The target was the small ribosomal subunit protein eS6 from Natrinema: MASFTVVVGDPESGSSYQLEAEEQDANRFMGKSIGEEVDGGSVGLDGYTLEITGGSDEAGRPLNGEVGGPNLTQVLMKGRQTGYHPKRDGERRRITVRGREISDAVAQVNASIAERGSTDVDDLLGEGGDDDE

The starting binder was an antibody Fv: VH: DVQLQESGPSLVKPSQTLSLTCSVTGDDIEYHTNSWIRKFPGNRLEYMGYVRFTGSPDYNPSLKSRISITRDTSKNQYYLDLNSVTTEDTATYYCANRSTGYWGQGTLVTVSA VL: DIVLTQSPATLSVTPGNSVSLSCRASQSVKSLLHWYQQKSHESPRLLIKFPDYLASGIPSRFSGSGSGTDFTLSINSVETEDFGMYFCQQRLSAPYTFGGGTKLEIK

Structure prediction before any mutation:
């Protein structure tokens, strides 16, 4: 039974929303990779389209868009990059990252609004979120 | 009652730039993502590109060197520029709201010497 | 480019009967498949996205299914306003290609 947090960023407002996807809704993300679209109805944003921008697994390892598939691998990092801050000039390290494909190993998916629906995000989440207050 | 209407020249000479306008009424385009699509003779559809509601474009790689998609939110209009056209660019050109899936009526552009 | 092959090219049907239209991709497009309708002398419009979400205002007699490479658009009890062209589009990767279309016509 797949379940994970979906953090949705709105590039217009700069706000982010922590939402949940469970069971059939989570299955809409399964097998998709960073850069791919998902219908916003999967997280209660009817009419919206989301783009997967990243994520992390249960151990906190980030998904890396440059690495295919859903599995862990080591990548050699040099210089400052997302998720890597060298302690010394010229230092290189192998770090473990997860491939870009969403699987049941993923605990959090990060997404951005790619296409807006006709109803504001706050109105959609207010209607769908009564029990969460 | 959201409507999209394409406008521009119906005849363009080879090597010129094709410039089209999409005028939107009934809604504010600063919240919309808009696509340009063309239909060639023989009913083949081709995605050309889109401009996101943030203003940033995304283009078909085959057209990337000669296409520009822009907008002016104060005029509620989108624009397509296609440089260096040939007779193979003869098509009906559509603008479309990418989210709602409503298209304009389309405008036939013929490229001929 | 991902090639989408639609079949049949033409489908003749008597109103009231049900039909299915096929779209096959040359490689997996996962669930990122949309369907469009274009009636004669009209512009296209979105029917279905991802590939089983009905667009706003689309009658429930339309439905979509499939994943990977094989997708189906179904019309239960075809009505006279349903005749026209139907196109599939993949949204997995640019260029976001379209199928060649299926013409639905009265038998």
């Amino acid at each position: 039974m797949a379940s994970f947090t979906v953090v949705v960023g709105d590039p217009e407002s700069g706000s982010s929303y922590q939402l949940e996807a469970e069971e059939q809704d989570a299955n809409r993300f399964m097998g998709k990779s960073i850069g791919e679209e998902v219908d916003g109805g999967s997280v209660g944003l009817d009419g919206y389209t989301l783009e997967i921008t990243g994520g992390s697994d249960e151990a906190g390892r980030p998904l890396n868009g440059e690495v295919g598939g859903p599995n862990l691998t080591q990548v050699l990092m040099k210089g400052r990059q997302t998720g890597y801050h060298p302690k010394r000039d010229g230092e290189r390290r192998r770090i473990t990252v997860r491939g870009r494909e969403i699987s049941d190993a993923v605990a959090q998916v990060n997404a951005s609004i790619a296409e807006r629906g006709s109803t504001d995000v706050d109105d959609l989440l207010g209607e769908g979120g009564d029990d969460d207050e | 009652d959201v409507q999209l209407q394409e406008s521009g020249p119906s005849l363009v000479k080879p090597s010129q730039t094709l410039s089209l306008t999409c005028s939107v009424t009934g809604d504010d385009i600063e919240y919309h993502t808009n696509s340009w699509i063309r239909k060639f003779p023989g009913n083949r559809l081709e995605y050309m590109g889109y401009v996101r509601f943030t203003g940033s474009p995304d283009y078909n790689p085959s057209l990337k060197s000669r296409i520009s998609i822009t907008r002016d939110t104060s005029k509620n209009q989108y624009y397509l520029d296609l440089n260096s056209v040939t007779t193979e660019d003869t098509a009906t050109y559509y603008c479309a709201n990418r989210s709602t899936g409503y298209w304009g009526q389309g405008t036939l552009v013929t490229v001929s010497a | 480019d991902i090639v989408l092959t639609q079949s049949p090219a033409t489908l003749s049907v008597t109103p009231g009967n049900s039909v299915s239209l096929s779209c096959r991709a040359s490689q997996s497009v996962k669930s990122l498949l949309h369907w469009y309708q274009q009636k004669s002398h009209e512009s296209p419009r979105l029917l279905i996205k991802f590939p089983d979400y009905l667009a706003s205002g689309i009658p429930s007699r339309f439905s979509g299914s499939g994943s990977g490479t094989d997708f189906t658009l179904s019309i239960n009890s075809v009505e006279t306003e349903d005749f026209g062209m139907y196109f599939c589009q993949q949204r997995l990767s640019a260029p976001y290609t379209f199928g060649g279309g299926t013409k639905l016509e009265i038998k």

H: and L: mark the binder's heavy and light chains, each numbered sequentially rather than by an antibody convention. Residues without a prefix belong to the target. All structures and binding effects here were computed, and only experiments could confirm them.

The site spanned strands and loops rich in acidic residues, including Glu12, Glu36, Glu37, Asp39 and Glu115. Among them lay the basic Arg28, Lys32 and Arg116, and a nonpolar patch around Pro11, Ile113 and Ala114. Each mutant was compared with the baseline, the best design up to that point.

The first mutant combined H:Tyr31Arg, L:Tyr53Glu and L:Leu92Lys. H:Tyr31 had only grazed Glu12 and Arg116, L:Tyr53 had hydrogen-bonded to Arg28 and lain against Asp39, and L:Leu92 had rested on Glu36. Computed binding went up, and all three substitutions entered the baseline. H:Arg31 formed salt bridges with Glu12 and Asp120, and L:Lys92 with Glu36. These pairings probably outweighed the lost Arg28 contact and the like charges now facing each other, H:Arg31 near Arg116 and L:Glu53 near Asp39.

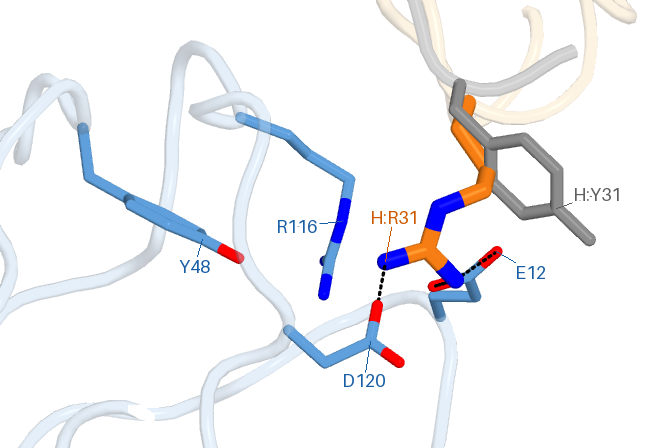
H:Tyr31Arg near Glu12, Arg116 and Asp120, with the old side chain gray, the new one orange and target residues blue. Only one of the repeated predictions is pictured each time, with dashes for its possible hydrogen bonds; a bond that most other predictions lack is treated as absent in the text.

Next came H:Phe53Trp, L:Lys30His, L:Ser31Asp and L:Arg91Asn. H:Phe53, in CDR-H2, had covered the nonpolar patch along with Glu12 and Arg116. L:Lys30 had paired with Glu36, L:Ser31 had hydrogen-bonded to Lys32, and L:Arg91 had bridged Glu37 and Glu115. The set was predicted to impair binding. H:Trp53 gained a hydrogen bond to the Ile113 backbone but left Ala114, and L:Asp31 paired with Arg28 and Lys32. However, L:His30 lost Glu36 and L:Asn91 made only a hydrogen bond to Glu37, so weaker pairing with the glutamates may explain the decline.

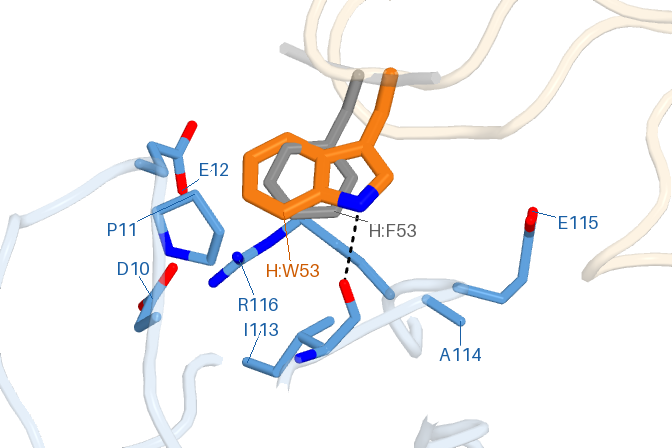
H:Phe53Trp beside Pro11, Ile113 and Arg116.

Another mutant carried H:Arg98Gly, H:Ser99Thr, L:Lys49Leu and L:Phe50Ile. In CDR-H3, H:Arg98 had formed salt bridges with Glu37 and Glu115, and H:Ser99 had bonded to the Arg116 backbone. L:Lys49 had brushed Gly47, while L:Phe50 had lain across Glu37, Val38 and Asp39. Computed binding fell sharply. The complex could not be modelled reliably, so no new contacts could be read. Removing the arginine's charge from between two glutamates was a plausible cause.

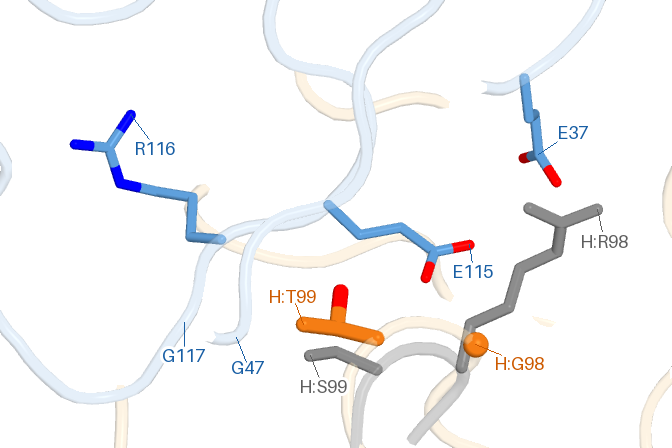
H:Arg98Gly and H:Ser99Thr near Glu37, Glu115 and Arg116, overlaid on the baseline pose.

H:Phe53Tyr, H:Thr54Asn and L:Lys30His changed two neighbors that touched Pro11, plus the lysine that held Glu36 and the Gly31 backbone. Together they were predicted to impair binding severely, leaving the binder's position uncertain. The more polar CDR-H2 side chains may have suited the nonpolar patch poorly.

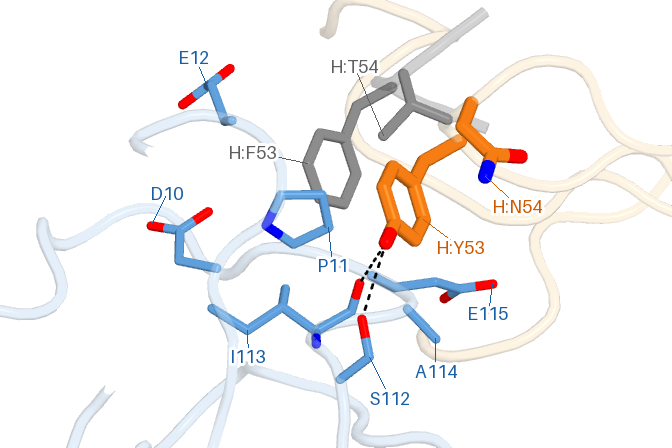
H:Phe53Tyr and H:Thr54Asn near Pro11 and Ile113.

H:Phe53Ile, L:Lys30Ser and L:Lys92Arg then replaced the ring on that patch and both lysines paired with Glu36. Computed binding dropped steeply, with no dependable model of the complex. Isoleucine is hydrophobic, but its branched shape may not have covered the surface as a flat ring did.

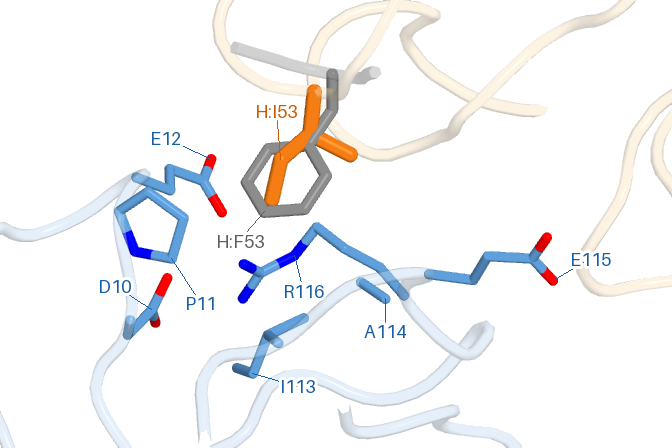
H:Phe53Ile beside Pro11, Ile113 and Ala114.

H:Arg31Asp removed the partner of Glu12 and Asp120, while L:Leu32Lys and L:Phe50Arg replaced hydrophobic residues lying along the strand from Glu36 to Asp39. The prediction was for much weaker binding, and no clear pose emerged. Aspartate at H:31 would face two carboxylates, and the added light-chain charges may have been poor replacements for close packing.

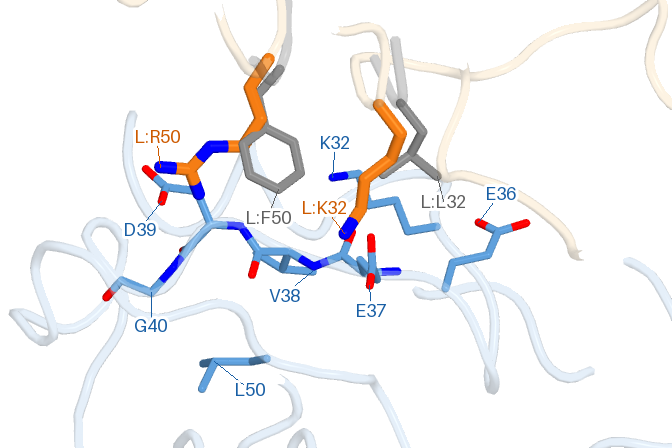
L:Leu32Lys and L:Phe50Arg near Glu36, Glu37, Val38 and Asp39, overlaid on the baseline pose.

The following mutant joined H:Arg98Met, L:Ser31Gly, L:Phe50Leu and L:Arg91Phe. Both arginines had engaged Glu37 and Glu115, the serine had bonded to Lys32, and the phenylalanine had covered Val38 and its neighbors. Computed binding went far down. No trustworthy contacts were available, but methionine and phenylalanine offer bulk without charge, which would leave the glutamates without their partners.

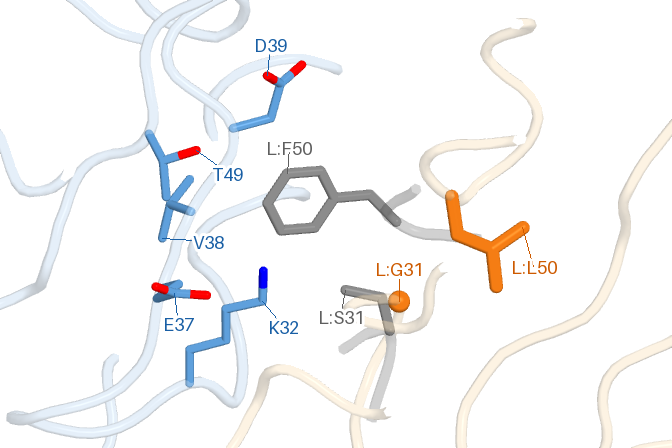
L:Phe50Leu and L:Ser31Gly near Lys32, Val38 and Asp39, overlaid on the baseline pose.

L:Phe50Tyr, L:Glu53Asn and L:Lys92His altered the ring over Val38, the negative charge beside Asp39 and a salt bridge to Glu36. A large loss of binding was predicted, without a settled pose. Asparagine should have eased repulsion, so the cost more likely came from the added hydroxyl or from histidine, which is mostly uncharged at neutral pH.

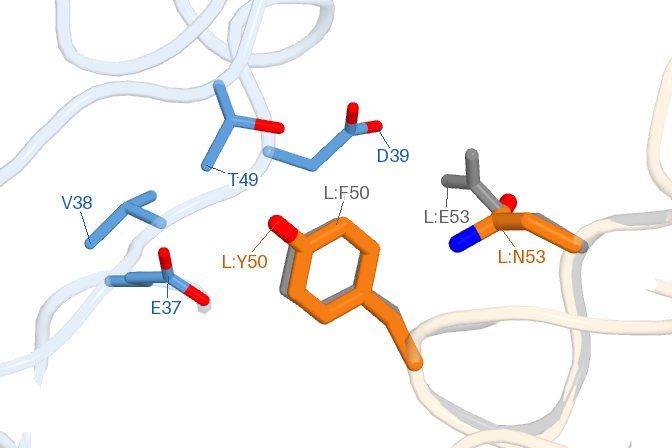
L:Phe50Tyr and L:Glu53Asn near Val38 and Asp39, overlaid on the baseline pose.

H:Arg31Ser, H:Ser99Arg and L:Lys92Ile replaced residues that had held, respectively, Glu12 and Asp120, the Arg116 backbone, and Glu36. Computed binding declined heavily, and the binder could not be placed with confidence. Neither serine nor isoleucine can form a salt bridge, and H:Arg99 may have crowded or repelled Arg116.

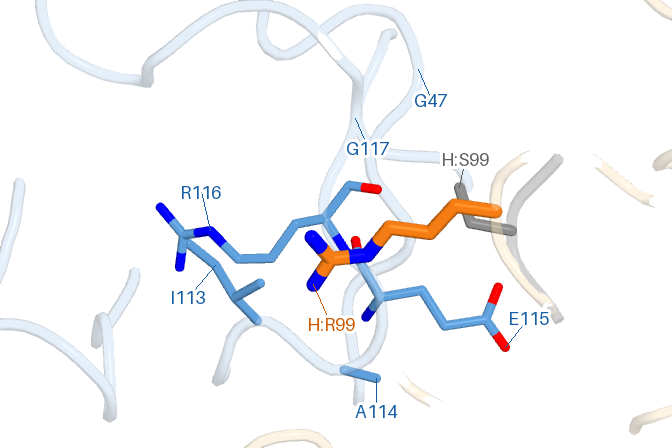
H:Ser99Arg near Glu115 and Arg116, overlaid on the baseline pose.

H:Phe53Lys, H:Ser99Asp and L:Glu53Lys changed the charge at positions facing the nonpolar patch, the Arg116 backbone and Asp39. This combination was predicted to impair binding greatly and gave no reliable structure. L:Lys53 might have complemented Asp39, but losing the ring over Pro11 and Ile113 could have outweighed that.

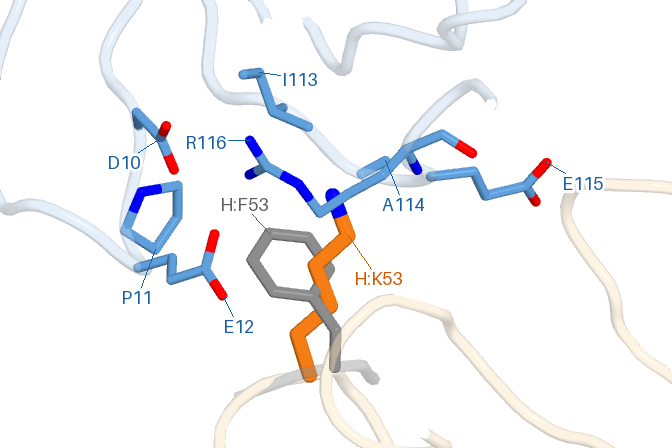
H:Phe53Lys near Pro11, Ile113 and Arg116, overlaid on the baseline pose.

H:Phe53Ile returned with L:Arg91Lys and L:Lys92Arg, exchanging the CDR-L3 residues that held Glu37, Glu115 and Glu36. Computed binding again plunged, and the pose was unresolved. Charge was conserved throughout, which pointed toward side-chain shape, either at the patch or in the salt bridges.

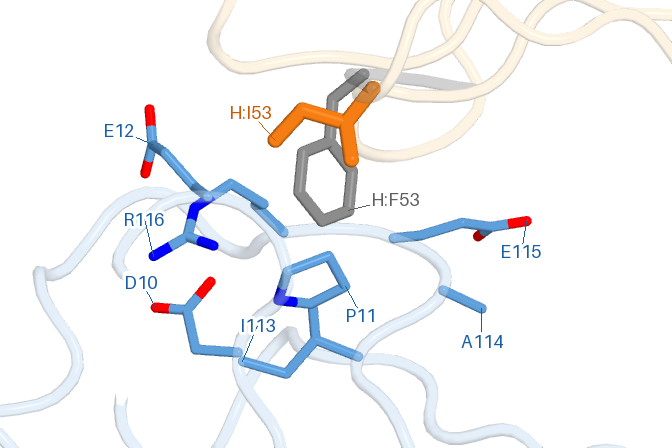
H:Phe53Ile near Pro11, Ile113 and Ala114, overlaid on the baseline pose.

H:Phe53Tyr was also combined with L:Lys30Ile, L:Leu32Val and L:Arg91Asn. The original residues had contacted the patch, Gly31, and the glutamates Glu36, Glu37 and Glu115. Predicted binding was much poorer, with no credible placement. Removing two positive charges from this acidic surface probably contributed.

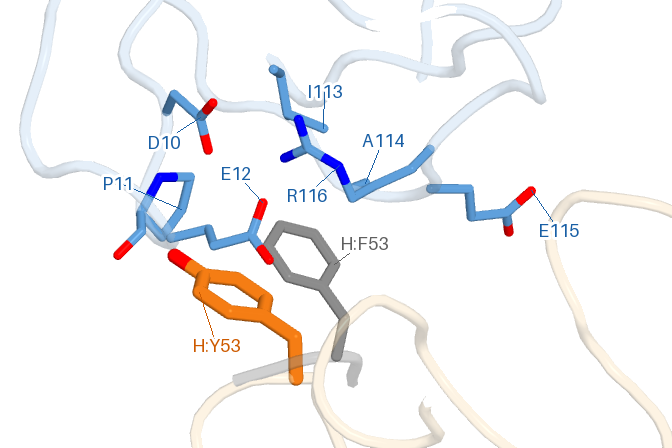
H:Phe53Tyr near Pro11, Glu12 and Ile113, overlaid on the baseline pose.

H:Phe53Leu, H:Ser99Thr and L:Leu32Ser changed residues touching the patch, the Arg116 backbone, and Glu36 and Glu37. Computed binding went down. H:Thr99 kept the backbone hydrogen bond and reached Gly117, but H:Leu53 retained only Pro11, and L:Ser32 scarcely reached Lys32 and Glu37. Reduced packing by these two smaller side chains was the likely reason.

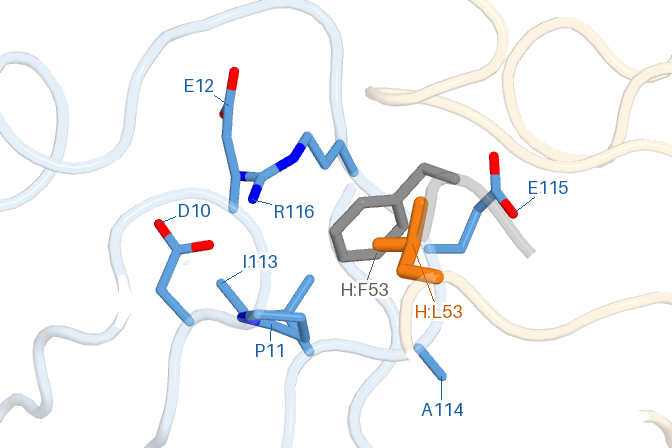
H:Phe53Leu beside Pro11, Ile113 and Arg116.

H:Arg98His, L:Arg91Lys and L:Lys92Arg replaced both partners of Glu37 and Glu115 and one partner of Glu36. They were predicted to impair binding markedly, and the modelled arrangement was unreliable. Histidine and lysine may have been unable to imitate arginine, whose broad guanidinium group can engage neighboring carboxylates simultaneously.

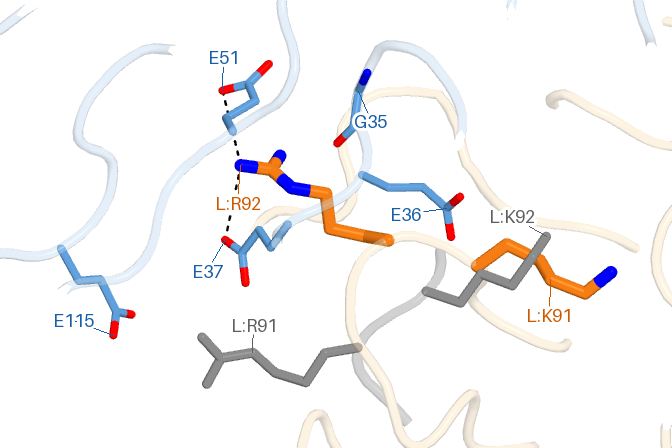
L:Arg91Lys and L:Lys92Arg near Glu36, Glu37 and Glu115.

H:Thr33Ser, H:Ser99Thr, L:Lys30Ser and L:Ser31Asp were then tried together. H:Thr33 had rested on Glu115, H:Ser99 had bonded to the Arg116 backbone, L:Lys30 had held Gly31 and Glu36, and L:Ser31 had bonded to Lys32. Computed binding rose, and all four substitutions were kept. H:Ser33 hydrogen-bonded to the Ala114 backbone, L:Ser30 settled against Lys32, and L:Asp31 formed a salt bridge with that lysine. The unchanged H:Arg52 also paired with Glu51. These gains apparently offset the losses, including the hydrogen bond at H:99, perhaps because L:Lys92 still held Glu36. Three of these substitutions had appeared in mutants with poorer predicted binding, which showed why a group's result cannot be assigned to each member.

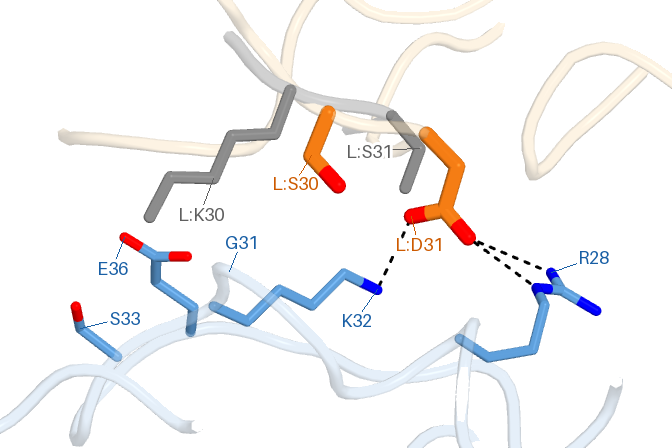
L:Lys30Ser and L:Ser31Asp near Arg28, Lys32 and Glu36.

This mutant was the best design overall: VH: DVQLQESGPSLVKPSQTLSLTCSVTGDDIERHSNSWIRKFPGNRLEYMGYVRFTGSPDYNPSLKSRISITRDTSKNQYYLDLNSVTTEDTATYYCANRTTGYWGQGTLVTVSA VL: DIVLTQSPATLSVTPGNSVSLSCRASQSVSDLLHWYQQKSHESPRLLIKFPDELASGIPSRFSGSGSGTDFTLSINSVETEDFGMYFCQQRKSAPYTFGGGTKLEIK

It carried H:Tyr31Arg, H:Thr33Ser, H:Ser99Thr, L:Lys30Ser, L:Ser31Asp, L:Tyr53Glu and L:Leu92Lys. Its predicted binding was far better than that of the starting design, although confidence in the modelled interface was only moderate.

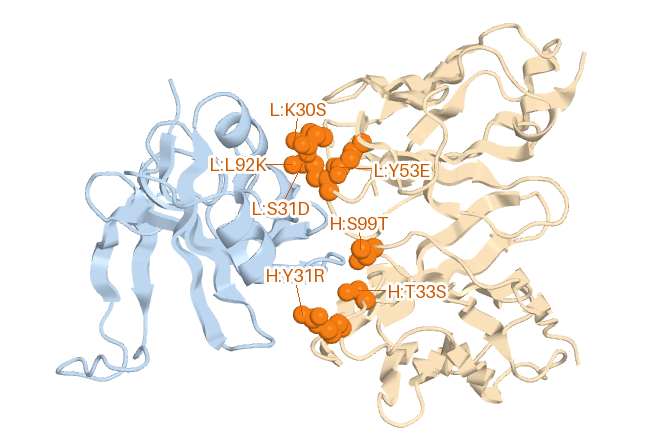
The final complex, with the target pale blue, the binder pale orange and side chains that differ from the start as orange spheres.

No substitution was tested alone, so the lessons remained inferences. The predictions favored positive side chains facing the target's carboxylates: arginines at H:98 and L:91 for Glu37 and Glu115, arginine at H:31 for Glu12 and Asp120, arginine at H:52 for Glu51, and lysine at L:92 for Glu36. Around the basic Lys32 they instead favored aspartate at L:31 beside a small L:30. Packing relied on phenylalanine at H:53 over the Pro11 patch, phenylalanine at L:50 over Val38, and leucine at L:32, while small hydroxyl side chains suited H:33 and H:99. The changes to avoid were removing or reversing the paired positive charges and shrinking or charging the packing residues. Even conservative exchanges at those positions appeared only in mutants predicted to bind less well.